The starting design is a 116-residue nanobody (VHH), modelled against a helical face and an adjoining loop of its target, a RelE/ParE family toxin from a type II toxin-antitoxin system of Sphaerotilaceae.

Target sequence: MTPKYTVTLLQEAVEDLRRLEDFSIERELASETPDWTNPQRALDAIREGMRLLSWSPFTCRRAELGNGRSRELIVPFGGTGYIVLFEIVGDHVIVGAVRHQREEDYRH

Starting nanobody: EVQLVESGGGQVETGGSLRLSCQASGSLDIIKVVAWFRQRPGKEREFVATILISKGITTYGSSVKGRFTISRDNAKSTVYLQMNSLKPEDTAVYYCYALLFGGSSWGQGTQVTVSS

Here is the predicted structure of the unmutated complex.
């Protein structure tokens, strides 16, 4: 079976992945017992989620942000997760952003 | 993909020194972190030292702090672990690990044996 959609990351989303990896690196640097496989495992989880969008992107809910045209994919990882923001344009899935899920809720 | 080759292991008496090398197959510029881990007999792999390549920031496990020093030579694409004041409990296979954006690699390991 061939996937129905081509998934493409905008440059902003690629930069988001770099920032997320840097954050993971900083967390491990601060740990007394770092597990240096965690930054790669987090990115692998996000990539697997994005790969699944090539099959059934319309099953993802619309994002509360992004003018009602954006959709979000929730990628669980550890005790939290990531949000992949994308739009469907023809037979393409355009990923525009990736961020932490709910990490900011704990800062307030 | 980056390949890592460790060298410099061997046998040494308590109190001695060894320098391990981890040579990368390409420029260190594409590597974000290099870390050393070790696996002591009957134990799980444990963290030894880290260097953040861009900033040169280093961190160490509590059992080696003050005795081991991680450093790099960008021209040779190599990261070093200088091990001083070696103890029998430092006997282990030492592994080099590199983290890149979107990729990572382990070396094959090098044996360090510290005799009493």
């Amino acid at each position: 079976m061939t996937p129905k959609y081509t998934v493409t990351l905008l440059q902003e989303a690629v930069e988001d992945l770099r920032r997320l990896e840097d954050f993971s690196i900083e967390r491990e640097l601060a740990s007394e017992t770092p597990d240096w496989t965690n930054p790669q495992r987090a990115l692998d989880a996000i990539r697997e989620g994005m790969r699944l969008l090539s099959w059934s992107p319309f099953t993802c809910r619309r994002a509360e942000l992004g003018n009602g045209r954006s959709r979000e994919l929730i990628v669980p990882f550890g005790g939290t997760g990531y949000i992949v923001l994308f739009e469907i344009v023809g037979d393409h899935v355009i990923v525009g952003a990736v961020r932490h899920q709910r990490e900011e809720d704990y800062r307030h | 993909e980056v390949q890592l080759v460790e060298s410099g292991g061997g046998q040494v008496e308590t109190g001695g020194s060894l320098r391990l090398s981890c040579q990368a197959s390409g420029s260190l510029d594409i590597i974000k972190v290099v870390a050393w881990f070790r696996q002591r007999p009957g134990k799980e792999r444990e963290f030894v030292a880290t260097i953040l390549i861009s900033k040169g920031i280093t961190t160490y496990g509590s059992s080696v702090k003050g005795r081991f020093t991680i450093s790099r030579d960008n021209a040779k694409s190599t990261v070093y672990l200088q091990m001083n004041s070696l103890k029998p409990e430092d006997t282990a296979v030492y592994y080099c690990y590199a983290l890149l954006f979107g990729g990572s690699s382990w070396g094959q390991g090098t044996q360090v044996t510290v005799s009493s």

All structures, and all verdicts on whether a swap strengthens, weakens or preserves binding, are computed rather than measured. Numbering runs sequentially along each chain, without an antibody scheme.

The target's loop residue Trp36 nestles among the binder's Val33, Ala35, Phe37, Phe47, Thr50 and Tyr97. In CDR1, Lys32 forms salt bridges with target Glu21 and Asp22. CDR3 lies against the helices, with Phe101 on target Leu17, Arg18 and Leu43, and with Leu99, Gly102, Gly103 and Ser104 gathered around target Gln40. Each new design is made from the best so far, called the parent, and compared with it.

How would you characterise the effect of Gly102Asn on binding?

Prediction: Improved binding, and this design becomes the parent. The glycine in CDR3 makes backbone hydrogen bonds to target Glu21 and Gln40, whereas the asparagine only grazes Gln40 and Arg47. An amide is a reasonable match for such polar neighbours, but these faint contacts do not explain the gain.

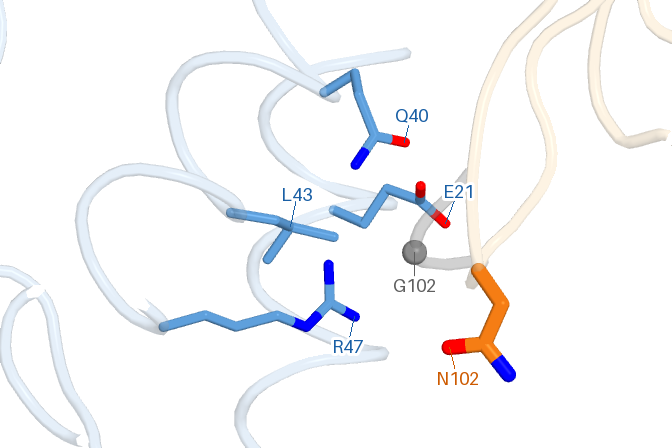
Gly102Asn is shown with the old residue in gray, the new side chain in orange, and target Glu21, Gln40, Leu43 and Arg47 in blue. Dashes in these pictures mark polar contacts in a single prediction; the text goes by what most predictions agree on, which may be fewer bonds.

Would the Val33Arg/Ser104Asn design bind more weakly than the parent, or more strongly?

Prediction: Much more weakly, most likely, with no reliable placement on the target. In the parent, Val33 rests against target Ile25 and Trp36, and Ser104 against target Gln40. A long, charged arginine may fit poorly in the valine's hydrophobic spot, though either swap could be responsible.

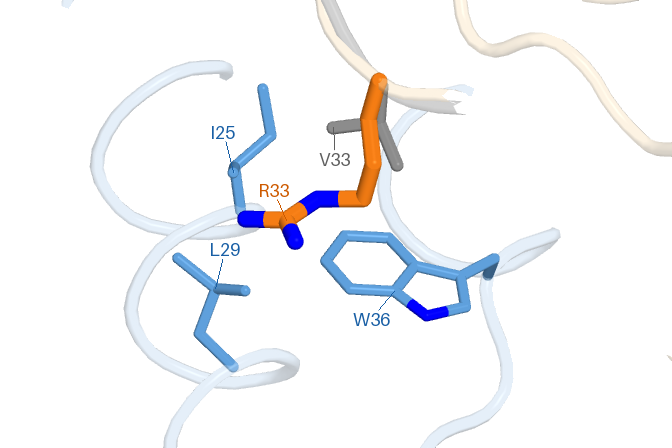
Val33Arg is overlaid on the parent's pose beside target Ile25, Leu29 and Trp36.

Is Thr59Lys/Tyr97Trp likely to harm binding?

Prediction: Yes, probably severely. The parent's Thr59 in CDR2 only brushes target Leu29, but its Tyr97 lies against target Trp36 and Thr37 and hydrogen bonds to the Trp36 backbone. Tryptophan is bulkier and lacks the tyrosine hydroxyl, which could disrupt that fit. The new complex is too uncertain to inspect, and neither swap is tested alone.

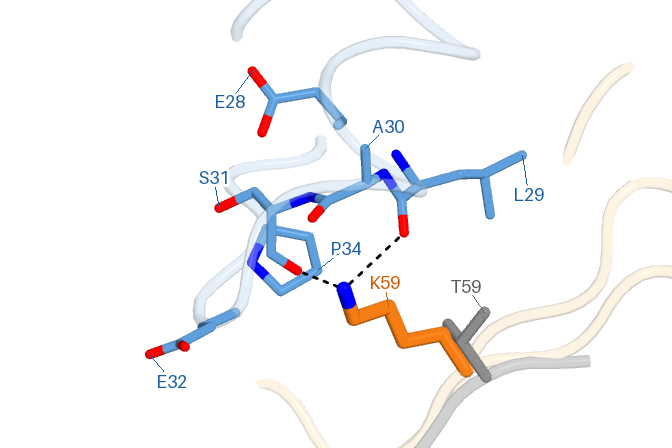
Thr59Lys appears with target Glu28, Leu29, Ala30, Ser31, Glu32 and Pro34.

What is the effect of Ser104Asp on binding?

Prediction: Negative, and strongly so. The serine in CDR3 sits against target Gln40, while the aspartate design finds no dependable bound arrangement. The loop as it stands may accommodate a carboxylate poorly, although the contacts do not show why. The parent still carries only Gly102Asn.

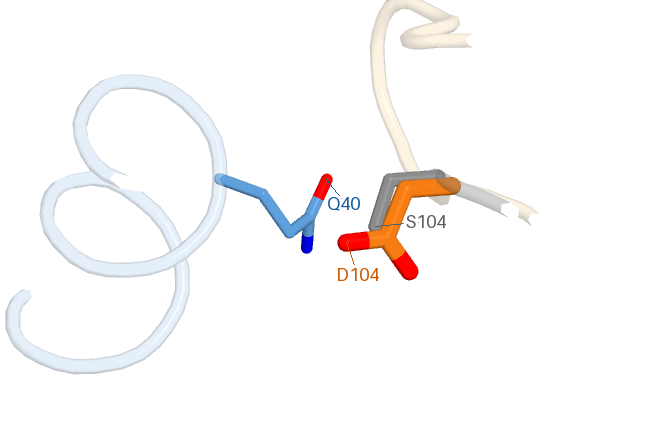
Ser104Asp is shown beside target Gln40.

Following Val33Tyr, how does the binder compare with the parent?

Prediction: It is expected to bind worse, so valine stays. Tyrosine keeps this CDR1 position's contacts with target Ile25 and Trp36, reaches Pro39 and hydrogen bonds to the Trp36 backbone. Binder Leu99 also picks up target Glu21. However, binder Tyr97 loses its own bond to that backbone, and binder Ala35 and Lys32 lose their packing against Trp36 and Ile25, respectively. The larger ring seems to win its contacts at its neighbours' expense.

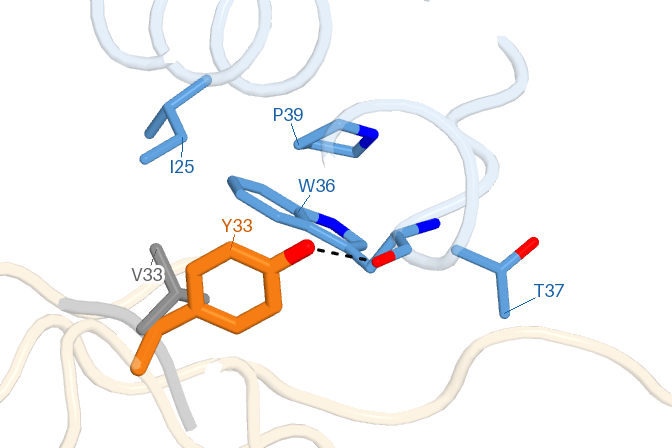
Val33Tyr is shown with target Ile25, Trp36, Thr37 and Pro39.

How would you describe the binding outcome of Gly103Ser/Ser104Asp?

Prediction: Improved binding, and both swaps join the parent. Their own contacts are unchanged: position 103 keeps a backbone hydrogen bond to target Gln40, and position 104 still leans on that residue. Nearby, binder Asn102 gains a backbone hydrogen bond to target Glu21, a hydrogen bond to Gln40 and contact with Leu43. Meanwhile, binder Leu99 lets go of Gln40, and binder Phe101 of Leu43.

Ser104Asp alone fares badly, so Ser103 makes the difference when aspartate is present. Serine is less flexible than glycine and may steady the loop in a shape that engages Asn102. Whether it would help without the aspartate is untested.

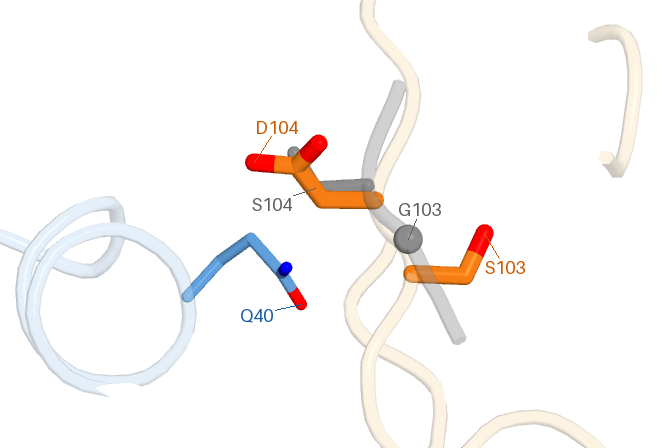
Gly103Ser/Ser104Asp is shown next to target Gln40.

Would Asp104Arg make binding weaker than the parent's, or stronger?

Prediction: Far weaker, most likely. The aspartate lies against target Gln40, and with arginine no convincing complex emerges. The swap both reverses the charge and lengthens the side chain, either of which might unsettle this end of CDR3.

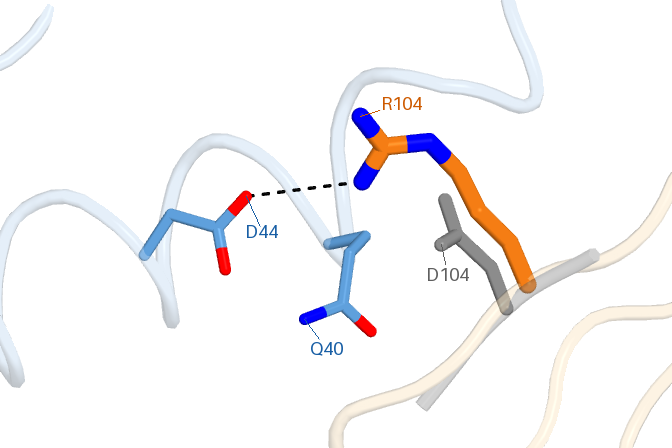
Asp104Arg appears with target Gln40 and Asp44.

Is Phe101Trp likely to be harmful to binding?

Prediction: No, it is likely beneficial, and it is carried forward. In the parent, this CDR3 phenylalanine touches target Val14, Leu17 and Arg18. Tryptophan gives up Val14, keeps Leu17 and Arg18, and adds Glu21 and Leu43. Its broader ring plausibly spans the helical surface better, covering both the leucines and the nonpolar stems of the charged residues.

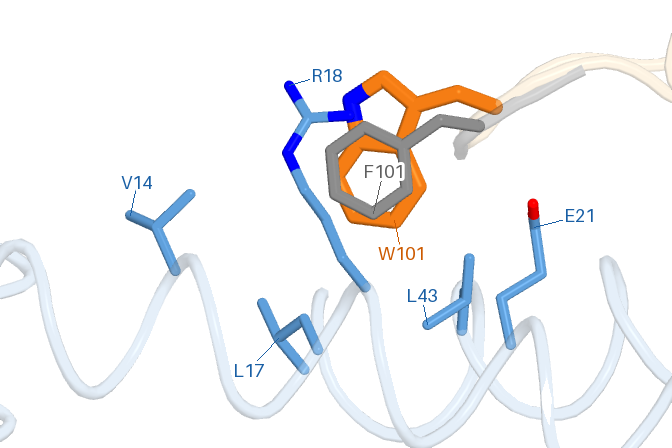
Phe101Trp is shown among target Val14, Leu17, Arg18, Glu21 and Leu43.

What is the effect of Val33Ala/Trp101Ile on binding?

Prediction: Negative, by a wide margin, and the binder cannot be placed with confidence. Both swaps shrink interface side chains: Val33 meets target Trp36, and Trp101 covers target Leu17, Arg18, Glu21 and Leu43. Lost hydrophobic contact is a plausible cause, but each swap's share is unknown.

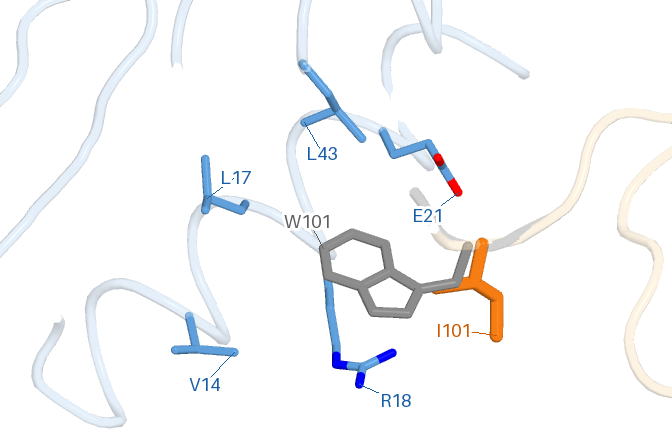
Trp101Ile is overlaid on the parent's pose with target Val14, Leu17, Arg18, Glu21 and Leu43.

After Leu100Asp, how does binding compare with that of the parent?

Prediction: It is expected to be much worse, with no trustworthy bound structure. Leu100 in CDR3 makes only glancing contact with target Glu21, so lost packing explains little. A negative charge near that glutamate may be repelled, or aspartate may alter the loop's shape.

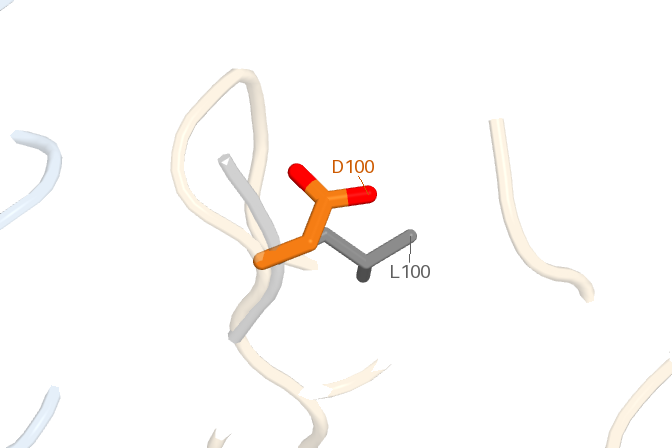
Leu100Asp is overlaid on the parent's pose, with no target residue close enough to draw.

How would you characterise binding after Leu52Arg?

Prediction: Essentially unchanged, so the parent keeps leucine. This CDR2 leucine skims target Ile25 and Leu29. Arginine settles more fully against both, and binder Lys55 gains a salt bridge to target Glu26. The added contacts bring no clear benefit, perhaps because partly burying a charged side chain has its own cost.

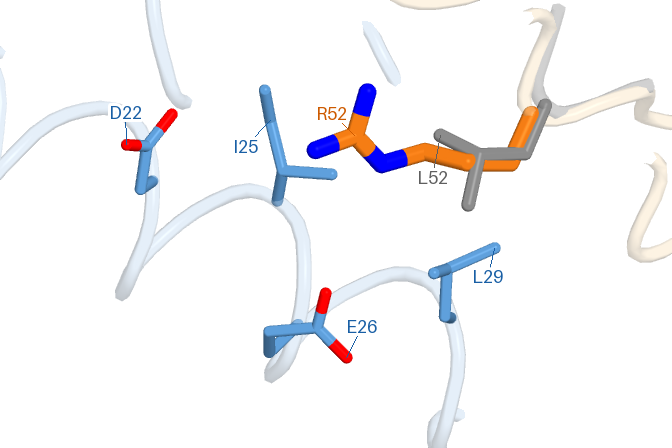
Leu52Arg is shown with target Asp22, Ile25, Glu26 and Leu29.

Would the Leu100Arg design bind more weakly than the parent, or more strongly?

Prediction: Probably neither; they are roughly equal, and the parent stays. Leucine just reaches target Glu21, and arginine only brushes Glu21 and Gln40. Position 100 apparently need not be hydrophobic, which suggests that aspartate's problem is its negative charge or its short shape.

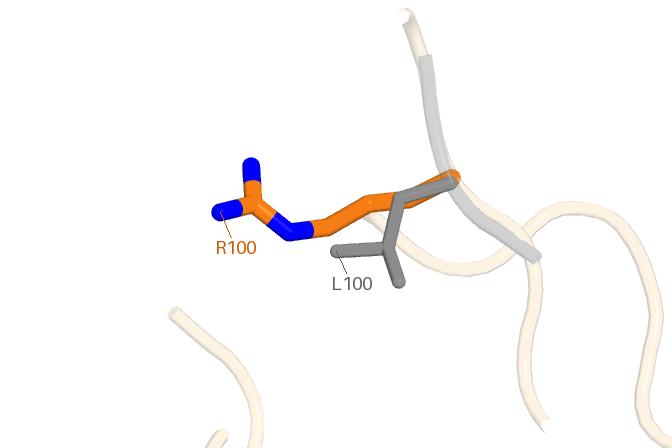
Leu100Arg is shown with no target residue near enough to include.

Is Ala35Glu/Leu52Asn likely to hurt binding?

Prediction: Yes, probably a great deal, and no clear binding mode is found. Ala35 lines the hollow that holds target Trp36, where a larger, charged glutamate could be hard to bury. Asparagine also puts a short polar group where Leu52 borders target Ile25 and Leu29. Either swap, or both, could cause the loss.

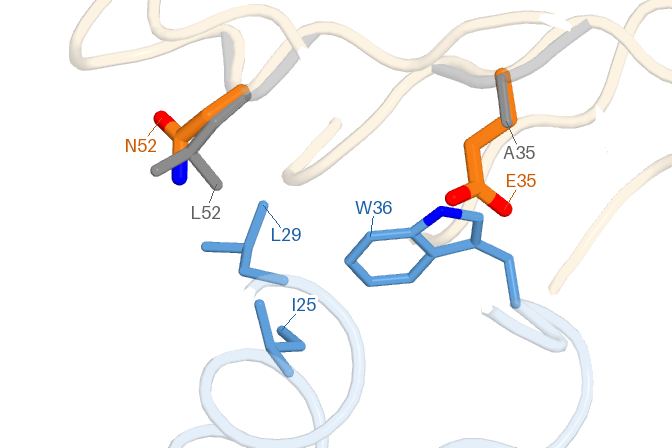
Ala35Glu/Leu52Asn is overlaid on the parent's pose beside target Ile25, Leu29 and Trp36.

What effect does Leu52Met have on binding?

Prediction: Negative, and sharply so, leaving the binder's position uncertain. Methionine is normally a mild replacement for leucine, which here hardly meets target Ile25 and Leu29. Since even arginine is tolerated at this position, the contacts do not explain the result.

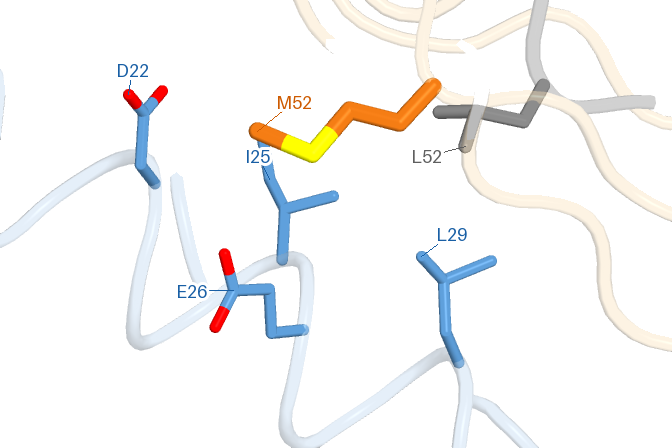
Leu52Met appears with target Asp22, Ile25, Glu26 and Leu29.

Following Asp104His, how does the design compare with the parent?

Prediction: It is expected to bind worse. Histidine rests against target Gln40 just as aspartate does, so no lost contact accounts for the drop. Taken with the arginine result, this suggests that the loop containing Ser103 prefers a small or acidic residue at 104.

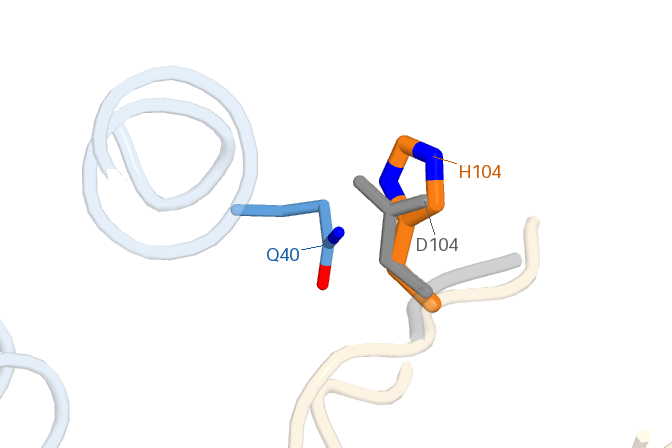
Asp104His is shown beside target Gln40.

How would you describe the effect of Trp101Thr/Asn102Arg on binding?

Prediction: Greatly impaired binding, with no credible model of the complex. Threonine is too small to replace the ring covering target Leu17, Arg18, Glu21 and Leu43. Arginine replaces an asparagine that, in this parent, hydrogen bonds to target Gln40 and Arg47, bonds through its backbone to Glu21 and touches Leu43. Both losses could matter, and this design cannot separate them.

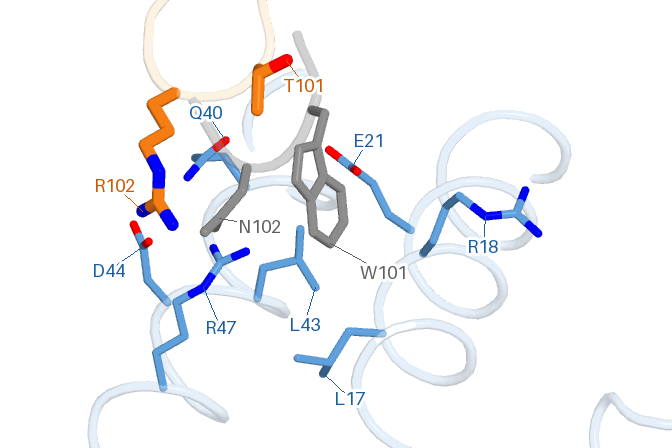
Trp101Thr/Asn102Arg is shown with target Leu17, Arg18, Glu21, Gln40, Leu43, Asp44 and Arg47.

Would Asn102His leave binding weaker than the parent's, or stronger?

Prediction: Much weaker, most likely, and the design has no well-defined fit to the target. Histidine can form hydrogen bonds, but its larger ring probably cannot reproduce the compact amide's geometry between target Gln40 and Arg47. Asparagine stays.

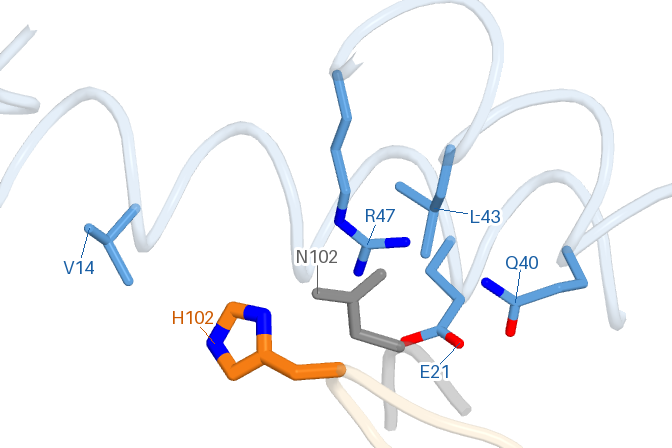
Asn102His appears with target Val14, Glu21, Gln40, Leu43 and Arg47.

The best design overall carries Phe101Trp/Gly102Asn/Gly103Ser/Ser104Asp, all in CDR3. It is predicted to bind far better than the starting nanobody, with moderate confidence in the modelled interface.

Final sequence: EVQLVESGGGQVETGGSLRLSCQASGSLDIIKVVAWFRQRPGKEREFVATILISKGITTYGSSVKGRFTISRDNAKSTVYLQMNSLKPEDTAVYYCYALLWNSDSWGQGTQVTVSS

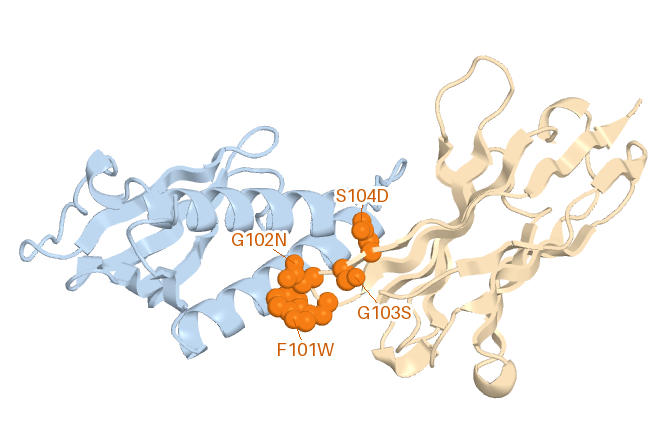
The whole final complex is shown with the target in pale blue, the binder in pale orange and the side chains that differ from the start as orange spheres.

Against this target, the predictions favor a binder that cradles Trp36 and lays CDR3 closely along the helices. The cradle uses the binder's small Val33 and Ala35, aromatic Phe37 and Phe47, and hydrogen bonds from Thr50 and Tyr97. Beside it, positively charged Lys32 pairs with target Glu21 and Asp22, and hydrophobic Leu99 covers target Ile25 and Pro39. Along the helices, the favored binder residues are a broad tryptophan at 101, a compact asparagine at 102 bonding to target Gln40 and Arg47, and serine at 103 together with aspartate at 104.

The predictions argue against tyrosine at binder position 33, methionine at 52, aspartate at 100, histidine at 102, arginine or histidine at 104, and Asp104 while 103 is still glycine. Paired swaps also suggest, less firmly, keeping charge and extra bulk out of the cradle and not shrinking residue 101. Arginine at 52 or 100 is tolerated but brings no predicted gain.